The target was a CARD domain-containing protein from Percomorphaceae.

Target sequence: MSPQRLSSVRSEFVKRVSEPDLNQLLDELFQDGIINTEEMETAKTKSRADRAREVIDMVLKKGTQASSSLIAHLHELDPHLYQTLNL

Starting minibinder sequence: SELEELEREAERIRRILEILFREVVPIEVILIRAKRERERLREQGIEAGEGGEGGILSDEEVERLKRIRRILLRIIKRYEQLLERVERRIERLQ

Backbone model:
């Protein structure tokens, strides 16, 4: 379900996630090897809302391990947002 | 009908995937925390090879969790592939 649950919260994620969280999530996903340098740099050129869309859409496309990694990092970086999204 | 049976099968597979995914995320969190703690110790010049003290996982415990994660992800992948085949069959009947 994690891709389905992540997909279901897409709108709220985009609405609520902060720019610092997005940058940290991109750094963590890069360190995990889930995204490459080009993907990370491209996402960082976008506005907050477009960056959020890019991050969640990239992760959903990359599959279950990418989705579980995003969710786990969000849990550790921003527990309040994690709880608000009810992941 | 065949369509009704396939729809029930797809829903059963989705429920199984939900359960499996709920098992993976806590493992990812534990591994993230273990990695960060080891990084913190390395920055302080403390060797962390054995672990076990103060709640720090040993190398063996980390590798066991990585193995469990790998198995769970493999099972999830097989169910995702099955669901895709079932959903394609449903599409053809509609």
């Amino acid at each position: 379900m994690s891709p389905q649950r992540l997909s279901s919260v897409r709108s709220e994620f985009v609405k609520r996630v902060s720019e610092p969280d997005l940058n940290q999530l991109l750094d963590e996903l890069f360190q995990d090897g889930i995204i490459n340098t080009e993907e990370m740099e491209t996402a960082k050129t976008k506005s907050r809302a477009d960056r959020a869309r890019e991050v969640i859409d990239m992760v959903l496309k990359k599959g279950t391990q990418a989705s579980s990694s995003l969710i786990a990092h969000l849990h550790e970086l921003d527990p309040h947002l994690y709880q608000t999204l009810n992941l | 009908s065949e369509l009704e049976e396939l729809e029930r099968e797809a829903e059963r597979i989705r429920r199984i995937l939900e359960i499996l995914f709920r098992e993976v995320v806590p493992i990812e969190v534990i591994l993230i925390r273990a990695k960060r703690e080891r990084e913190r110790l390395r920055e302080q010049g403390i060797e962390a090879g054995e672990g076990g003290e103060g709640g720090i996982l040993s190398d063996e415990e980390v590798e066991r969790l990585k193995r469990i994660r790998r198995i769970l992800l493999r099972i999830i992948k097989r169910y995702e592939q099955l669901l895709e085949r079932v959903e394609r069959r449903i599409e053809r009947l509609q």

All structures and binding outcomes below were computed, and none was tested by experiment.

The first mutant changed binder lysine 35 to proline, in the first helix, where the lysine grazed target Gln31 and Asp32. Modeling suggested that the binder lost much of its affinity. No reliable complex emerged, probably because proline, lacking a backbone amide hydrogen, disturbed the helix.

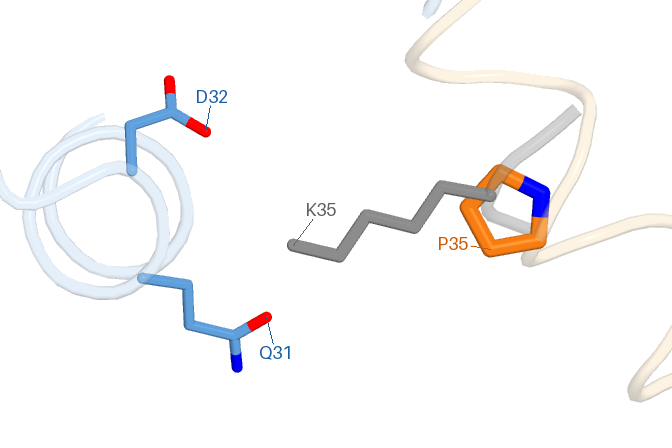
Lysine 35 to proline beside target Gln31 and Asp32, with the old side chain in gray, the new one in orange and target residues in blue. These views use one predicted model apiece and draw its polar contacts as dashes; the discussion ignores those that don't recur across predictions.

The next mutant combined arginine 14 to histidine, phenylalanine 21 to tyrosine and glutamate 80 to aspartate. Arg14 brushed target Gln4, Phe21 lay against target Ser2, Pro3, Thr64, Ser67, Ser68 and Ile71, and Glu80, in the second helix, hydrogen-bonded to target Thr64. This binder was predicted to attach far less firmly, with no well-defined placement. A crowded tyrosine hydroxyl or the shorter reach of aspartate could have contributed, but neither was tested alone.

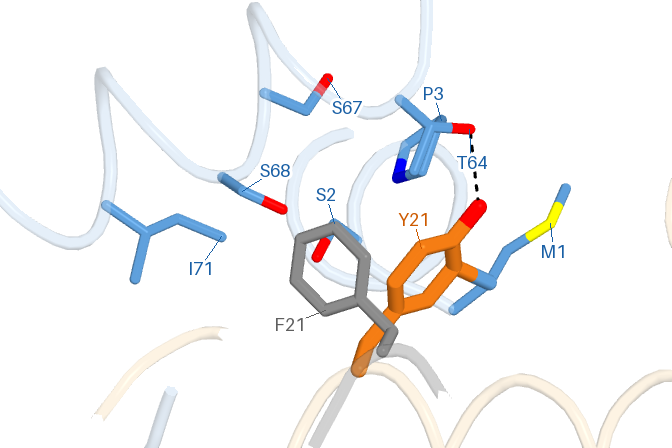
Phenylalanine 21 to tyrosine among target Met1, Ser2, Pro3, Thr64, Ser67, Ser68 and Ile71.

Valine 29 to histidine altered a first-helix residue that rested on target Ala72, His75 and Glu76. The likely result was a large loss in affinity. The binder's position became uncertain, perhaps because a polar ring fitted poorly where a compact aliphatic group had been.

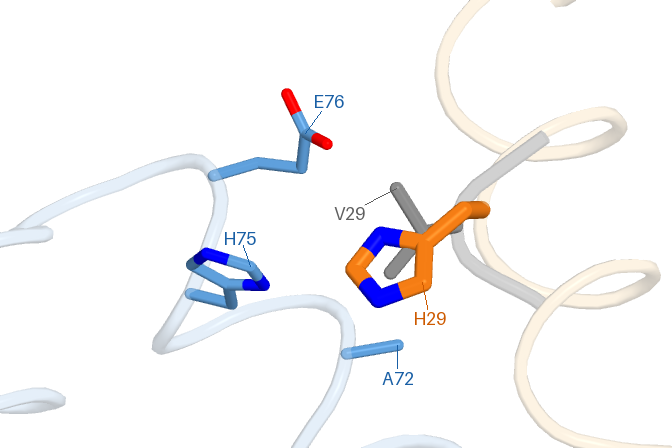
Valine 29 to histidine near target Ala72, His75 and Glu76.

Valine 29 to tyrosine replaced the same residue, against the same target patch. Compared with the parent sequence, it ranked lower for predicted binding. Again no dependable complex formed, suggesting that rings suited this site poorly, although size alone could not explain why histidine had fared worse.

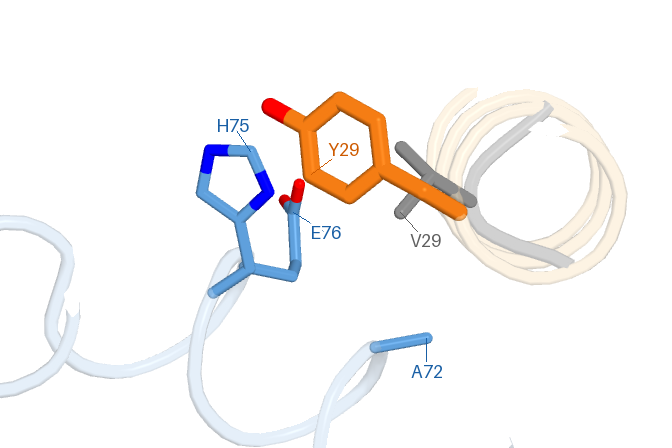
Valine 29 to tyrosine near target Ala72, His75 and Glu76.

Arginine 33 to glutamate reversed the charge of a binder residue that leaned on target Glu76 and formed a salt bridge with it. The computed effect on binding was strongly detrimental. The complex was unresolved, plausibly because an attractive pair had become two neighboring negative charges.

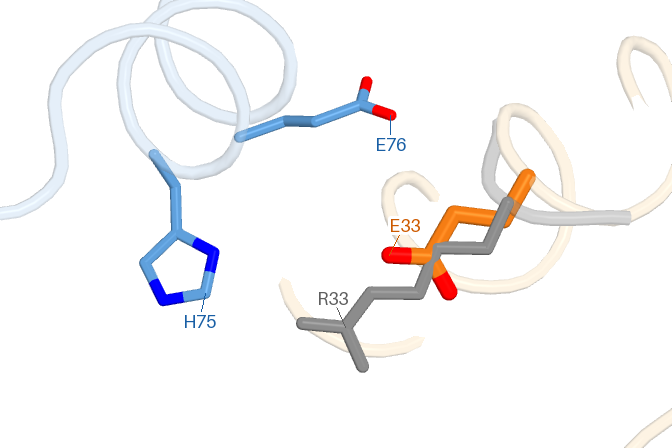
Arginine 33 to glutamate beside target His75 and Glu76.

Arginine 36 to aspartate, about a turn farther along the binder helix, replaced the salt-bridge partner of target Glu28. The mutant's affinity was estimated to be far below that of the parent sequence. It had no trustworthy binding position, and a carboxylate was presumably unwelcome near target Glu28 and Glu76.

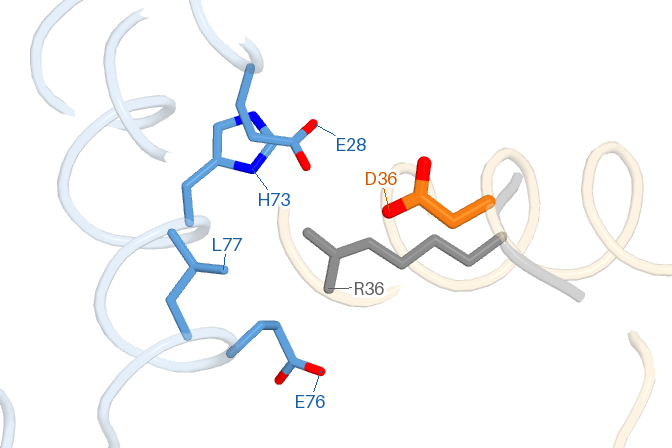
Arginine 36 to aspartate, overlaid on the parent complex, with target Glu28, His73, Glu76 and Leu77.

Glutamate 18 to phenylalanine changed a first-helix residue in contact with target Met1. Modeling suggested that the binder lost affinity. No convincing arrangement was found, and the original contact did not explain why, since phenylalanine ordinarily pairs well with methionine.

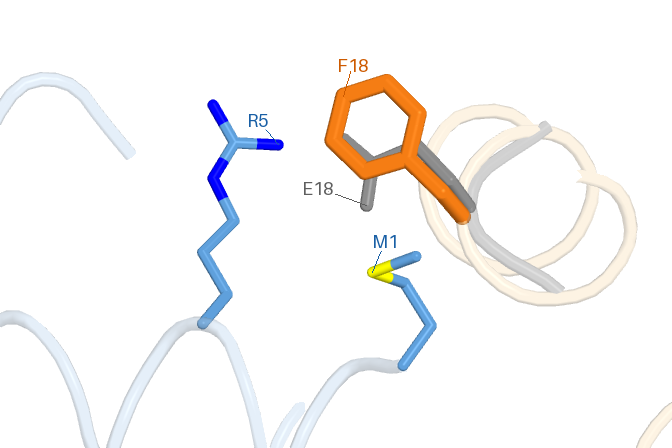
Glutamate 18 to phenylalanine near target Met1 and Arg5.

Another mutant carried arginine 14 to phenylalanine, glutamate 28 to aspartate and valine 29 to proline. Binder Arg14 lightly touched target Gln4, binder Glu28 hydrogen-bonded to target Ser68, and binder Val29 met target Ala72, His75 and Glu76. Attachment was expected to be much weaker, and the binder could not be placed reliably. Proline within the contacting helix was a plausible cause, though the replacements were not separated.

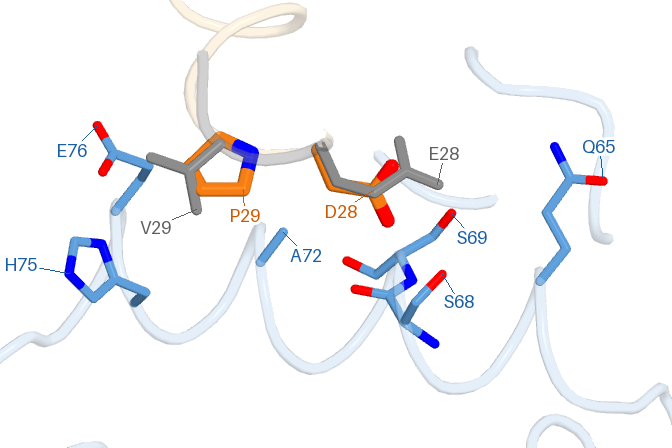
Glutamate 28 to aspartate and valine 29 to proline, overlaid on the parent complex, with target Gln65, Ser68, Ser69, Ala72, His75 and Glu76.

Leucine 73 to phenylalanine enlarged a residue in the binder's second helix that lay against target Gln65. The prediction pointed to a gain in affinity. Phe73 reached target Thr64 as well as Gln65, while binder Arg36 switched its salt bridge from target Glu28 to Glu76. The broader ring probably covered this surface more fully. This mutant became the parent sequence.

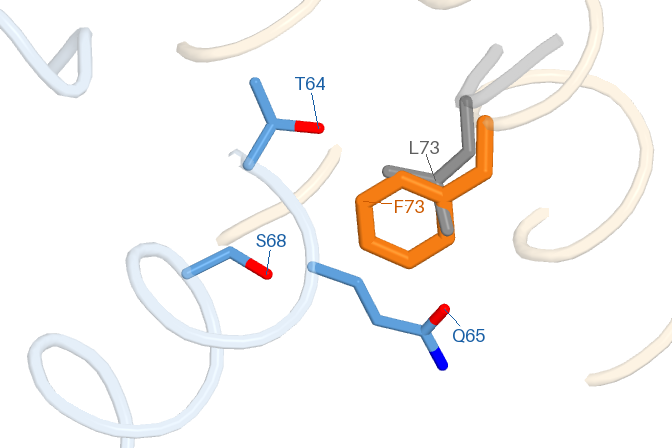
Leucine 73 to phenylalanine beside target Thr64, Gln65 and Ser68.

Glutamate 91 to arginine changed a residue near the binder's C terminus that had no persistent contact with the target. It ranked about equally with the parent sequence for predicted binding. The arginine also stayed clear of the target, which probably made its charge unimportant. The replacement was not kept.

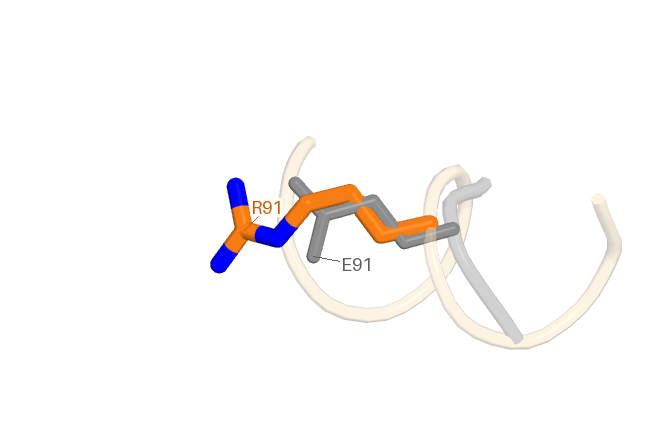
Glutamate 91 to arginine, with no target residue close enough to be drawn.

Phenylalanine 21 to alanine, valine 24 to threonine and valine 29 to isoleucine were introduced together in the first helix. In the parent sequence, Phe21 contacted target Met1, Ser2 and Thr64, Val24 skimmed target Ser68, and Val29 sat on target Ala72, His75 and Glu76. The computed effect on binding was strongly favorable.

Ala21 kept target Met1 and Ser2 but gave up Thr64, and binder Arg22 settled against Met1. Thr24 hydrogen-bonded to target Ser68 as binder Glu28 lost its bond to that residue, and Ile29 retained the valine's partners. Less bulk at 21, a hydroxyl at 24 and slightly more aliphatic surface at 29 may have seated the helix better, but none could be credited individually. All three were carried forward.

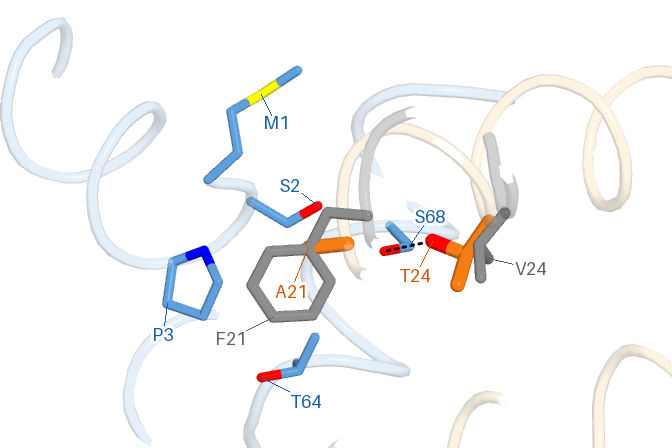
Phenylalanine 21 to alanine and valine 24 to threonine near target Met1, Ser2, Pro3, Thr64 and Ser68.

The following mutant combined arginine 22 to leucine, arginine 36 to methionine and phenylalanine 73 to valine. In the new parent sequence, Arg22 touched target Met1, Arg36 only grazed target Glu76, and Phe73 covered target Thr64 and Gln65. Affinity was estimated to be lower than that of the parent.

Leu22 and Met36 made no lasting target contact, and Val73 reached only Gln65. Binder Ala21 left target Ser2, and binder Thr24 still touched target Ser68 but lost its hydrogen bond, although binder Glu80 gained one to the backbone of target Thr64. Reduced coverage and the removal of positive charge were both possible causes.

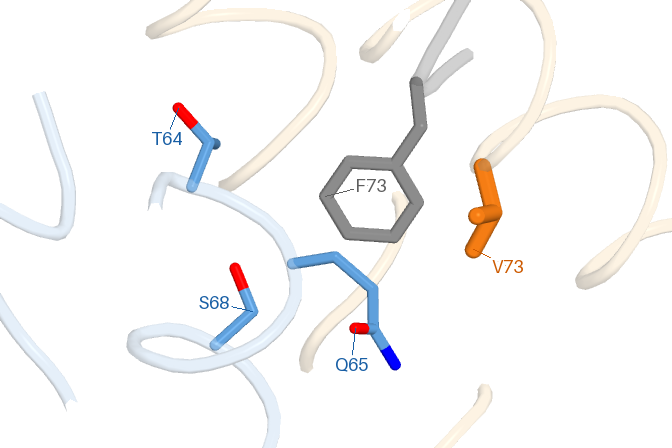
Phenylalanine 73 to valine beside target Thr64, Gln65 and Ser68.

Threonine 24 to asparagine, arginine 33 to tryptophan and glutamate 39 to threonine were then combined. Binder Thr24 hydrogen-bonded to target Ser68, Arg33 was ion-paired with target Glu76, and Glu39 had no regular partner. Modeling suggested a large loss of affinity and gave no credible complex. Removing the Arg33 salt bridge may have mattered, as with glutamate at that position, but the other replacements could have contributed.

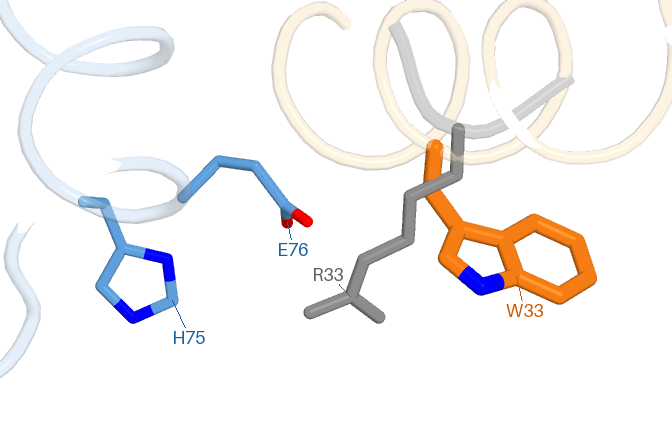
Arginine 33 to tryptophan beside target His75 and Glu76.

Isoleucine 32 to alanine shortened a first-helix side chain that nestled against target Ala72, His73 and Glu76. This binder was predicted to attach far less firmly. Ala32 only brushed target His73 and Glu76, and binder Ala21, Val25 and Ile29 lost contact with target Ser2, Ile71 and Glu76, respectively. Binder Lys35 formed a salt bridge with target Glu28, but binder Glu39 also approached that like charge. The isoleucine's bulk apparently helped seat the whole helix.

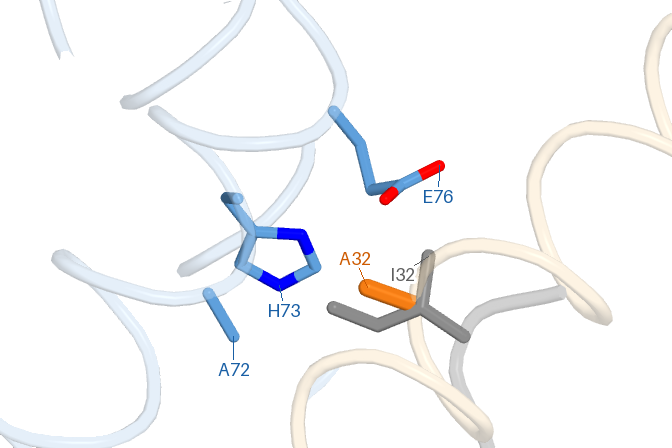
Isoleucine 32 to alanine against target Ala72, His73 and Glu76.

Glutamate 18 to tyrosine revisited the binder residue lying against target Met1. There was probably no real difference in predicted affinity. Tyr18 made only glancing contact with target Met1 and Arg5, and was not kept. The contacts did not explain why tyrosine was tolerated when phenylalanine had not been, though the parent sequences differed.

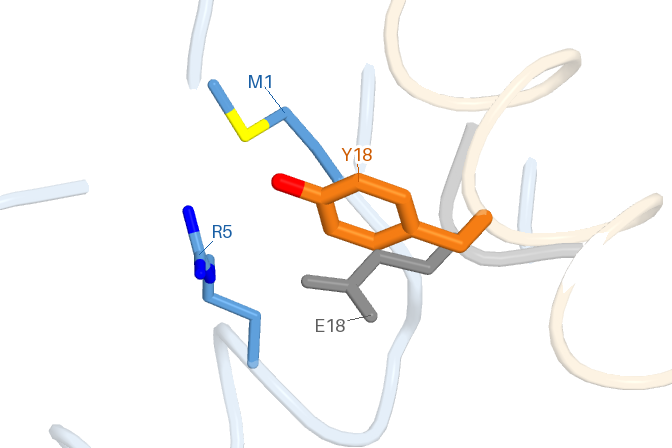
Glutamate 18 to tyrosine near target Met1 and Arg5.

Glutamate 28 to leucine changed a binder residue that now rested on target Ser68 and Ala72 without its earlier hydrogen bond. Compared with the parent sequence, the mutant ranked higher for predicted binding. Leu28 kept both neighbors, and a nonpolar side chain probably suited them better than a carboxylate, which is costly to shield from water. Binder Glu18 gained contact with target Ser2, and binder Glu80 drew against target Thr64 and hydrogen-bonded to its backbone. Binder Thr24 lost its bond to Ser68, and Phe73 moved off Thr64. The replacement was retained.

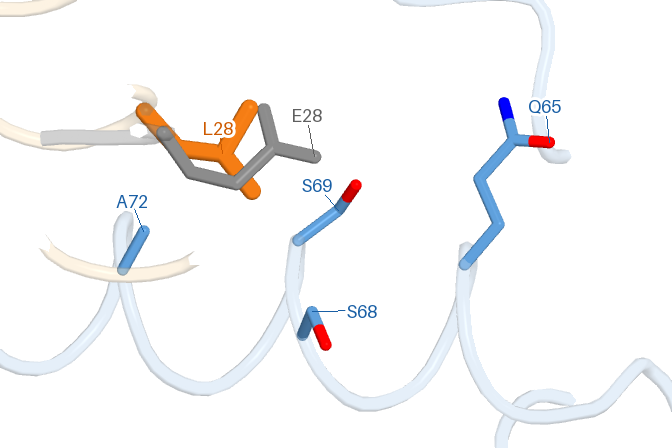
Glutamate 28 to leucine near target Gln65, Ser68, Ser69 and Ala72.

This mutant was the best design overall, with a confidently modeled interface and much better predicted binding than the start. It carried phenylalanine 21 to alanine, valine 24 to threonine, glutamate 28 to leucine, valine 29 to isoleucine and leucine 73 to phenylalanine.

Final sequence: SELEELEREAERIRRILEILARETVPILIILIRAKRERERLREQGIEAGEGGEGGILSDEEVERLKRIRRILFRIIKRYEQLLERVERRIERLQ

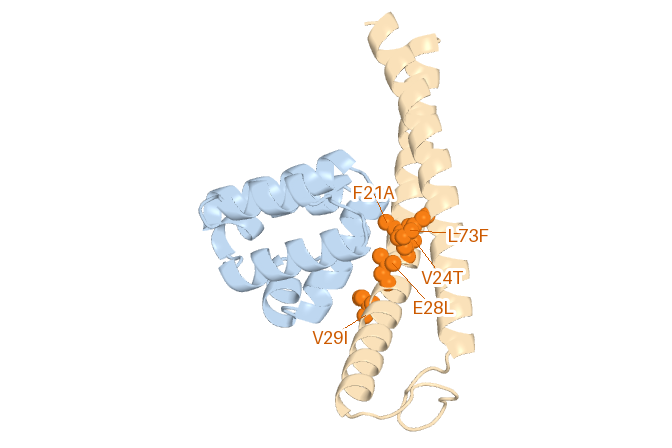
The final complex, with the target in pale blue, the binder in pale orange and side chains that differ from the start as orange spheres.

Overall, the predictions favored aliphatic side chains at binder positions 25, 28, 29 and 32, covering target Ser68, Ile71, Ala72, His73, His75 and Glu76. They favored arginine at 33 and 36, both paired with target Glu76 in the final model, where binder Lys35 also hydrogen-bonded to target Gln31. On the second helix, phenylalanine was preferred at 73 against target Gln65, while Ile76 and the hydrogen-bonding Glu80 engaged target Thr64. Alanine at 21 and threonine at 24 were supported only together with isoleucine at 29. The predictions argued against proline in the first helix, rings at 29, truncation at 32 and negative charge at 33 or 36.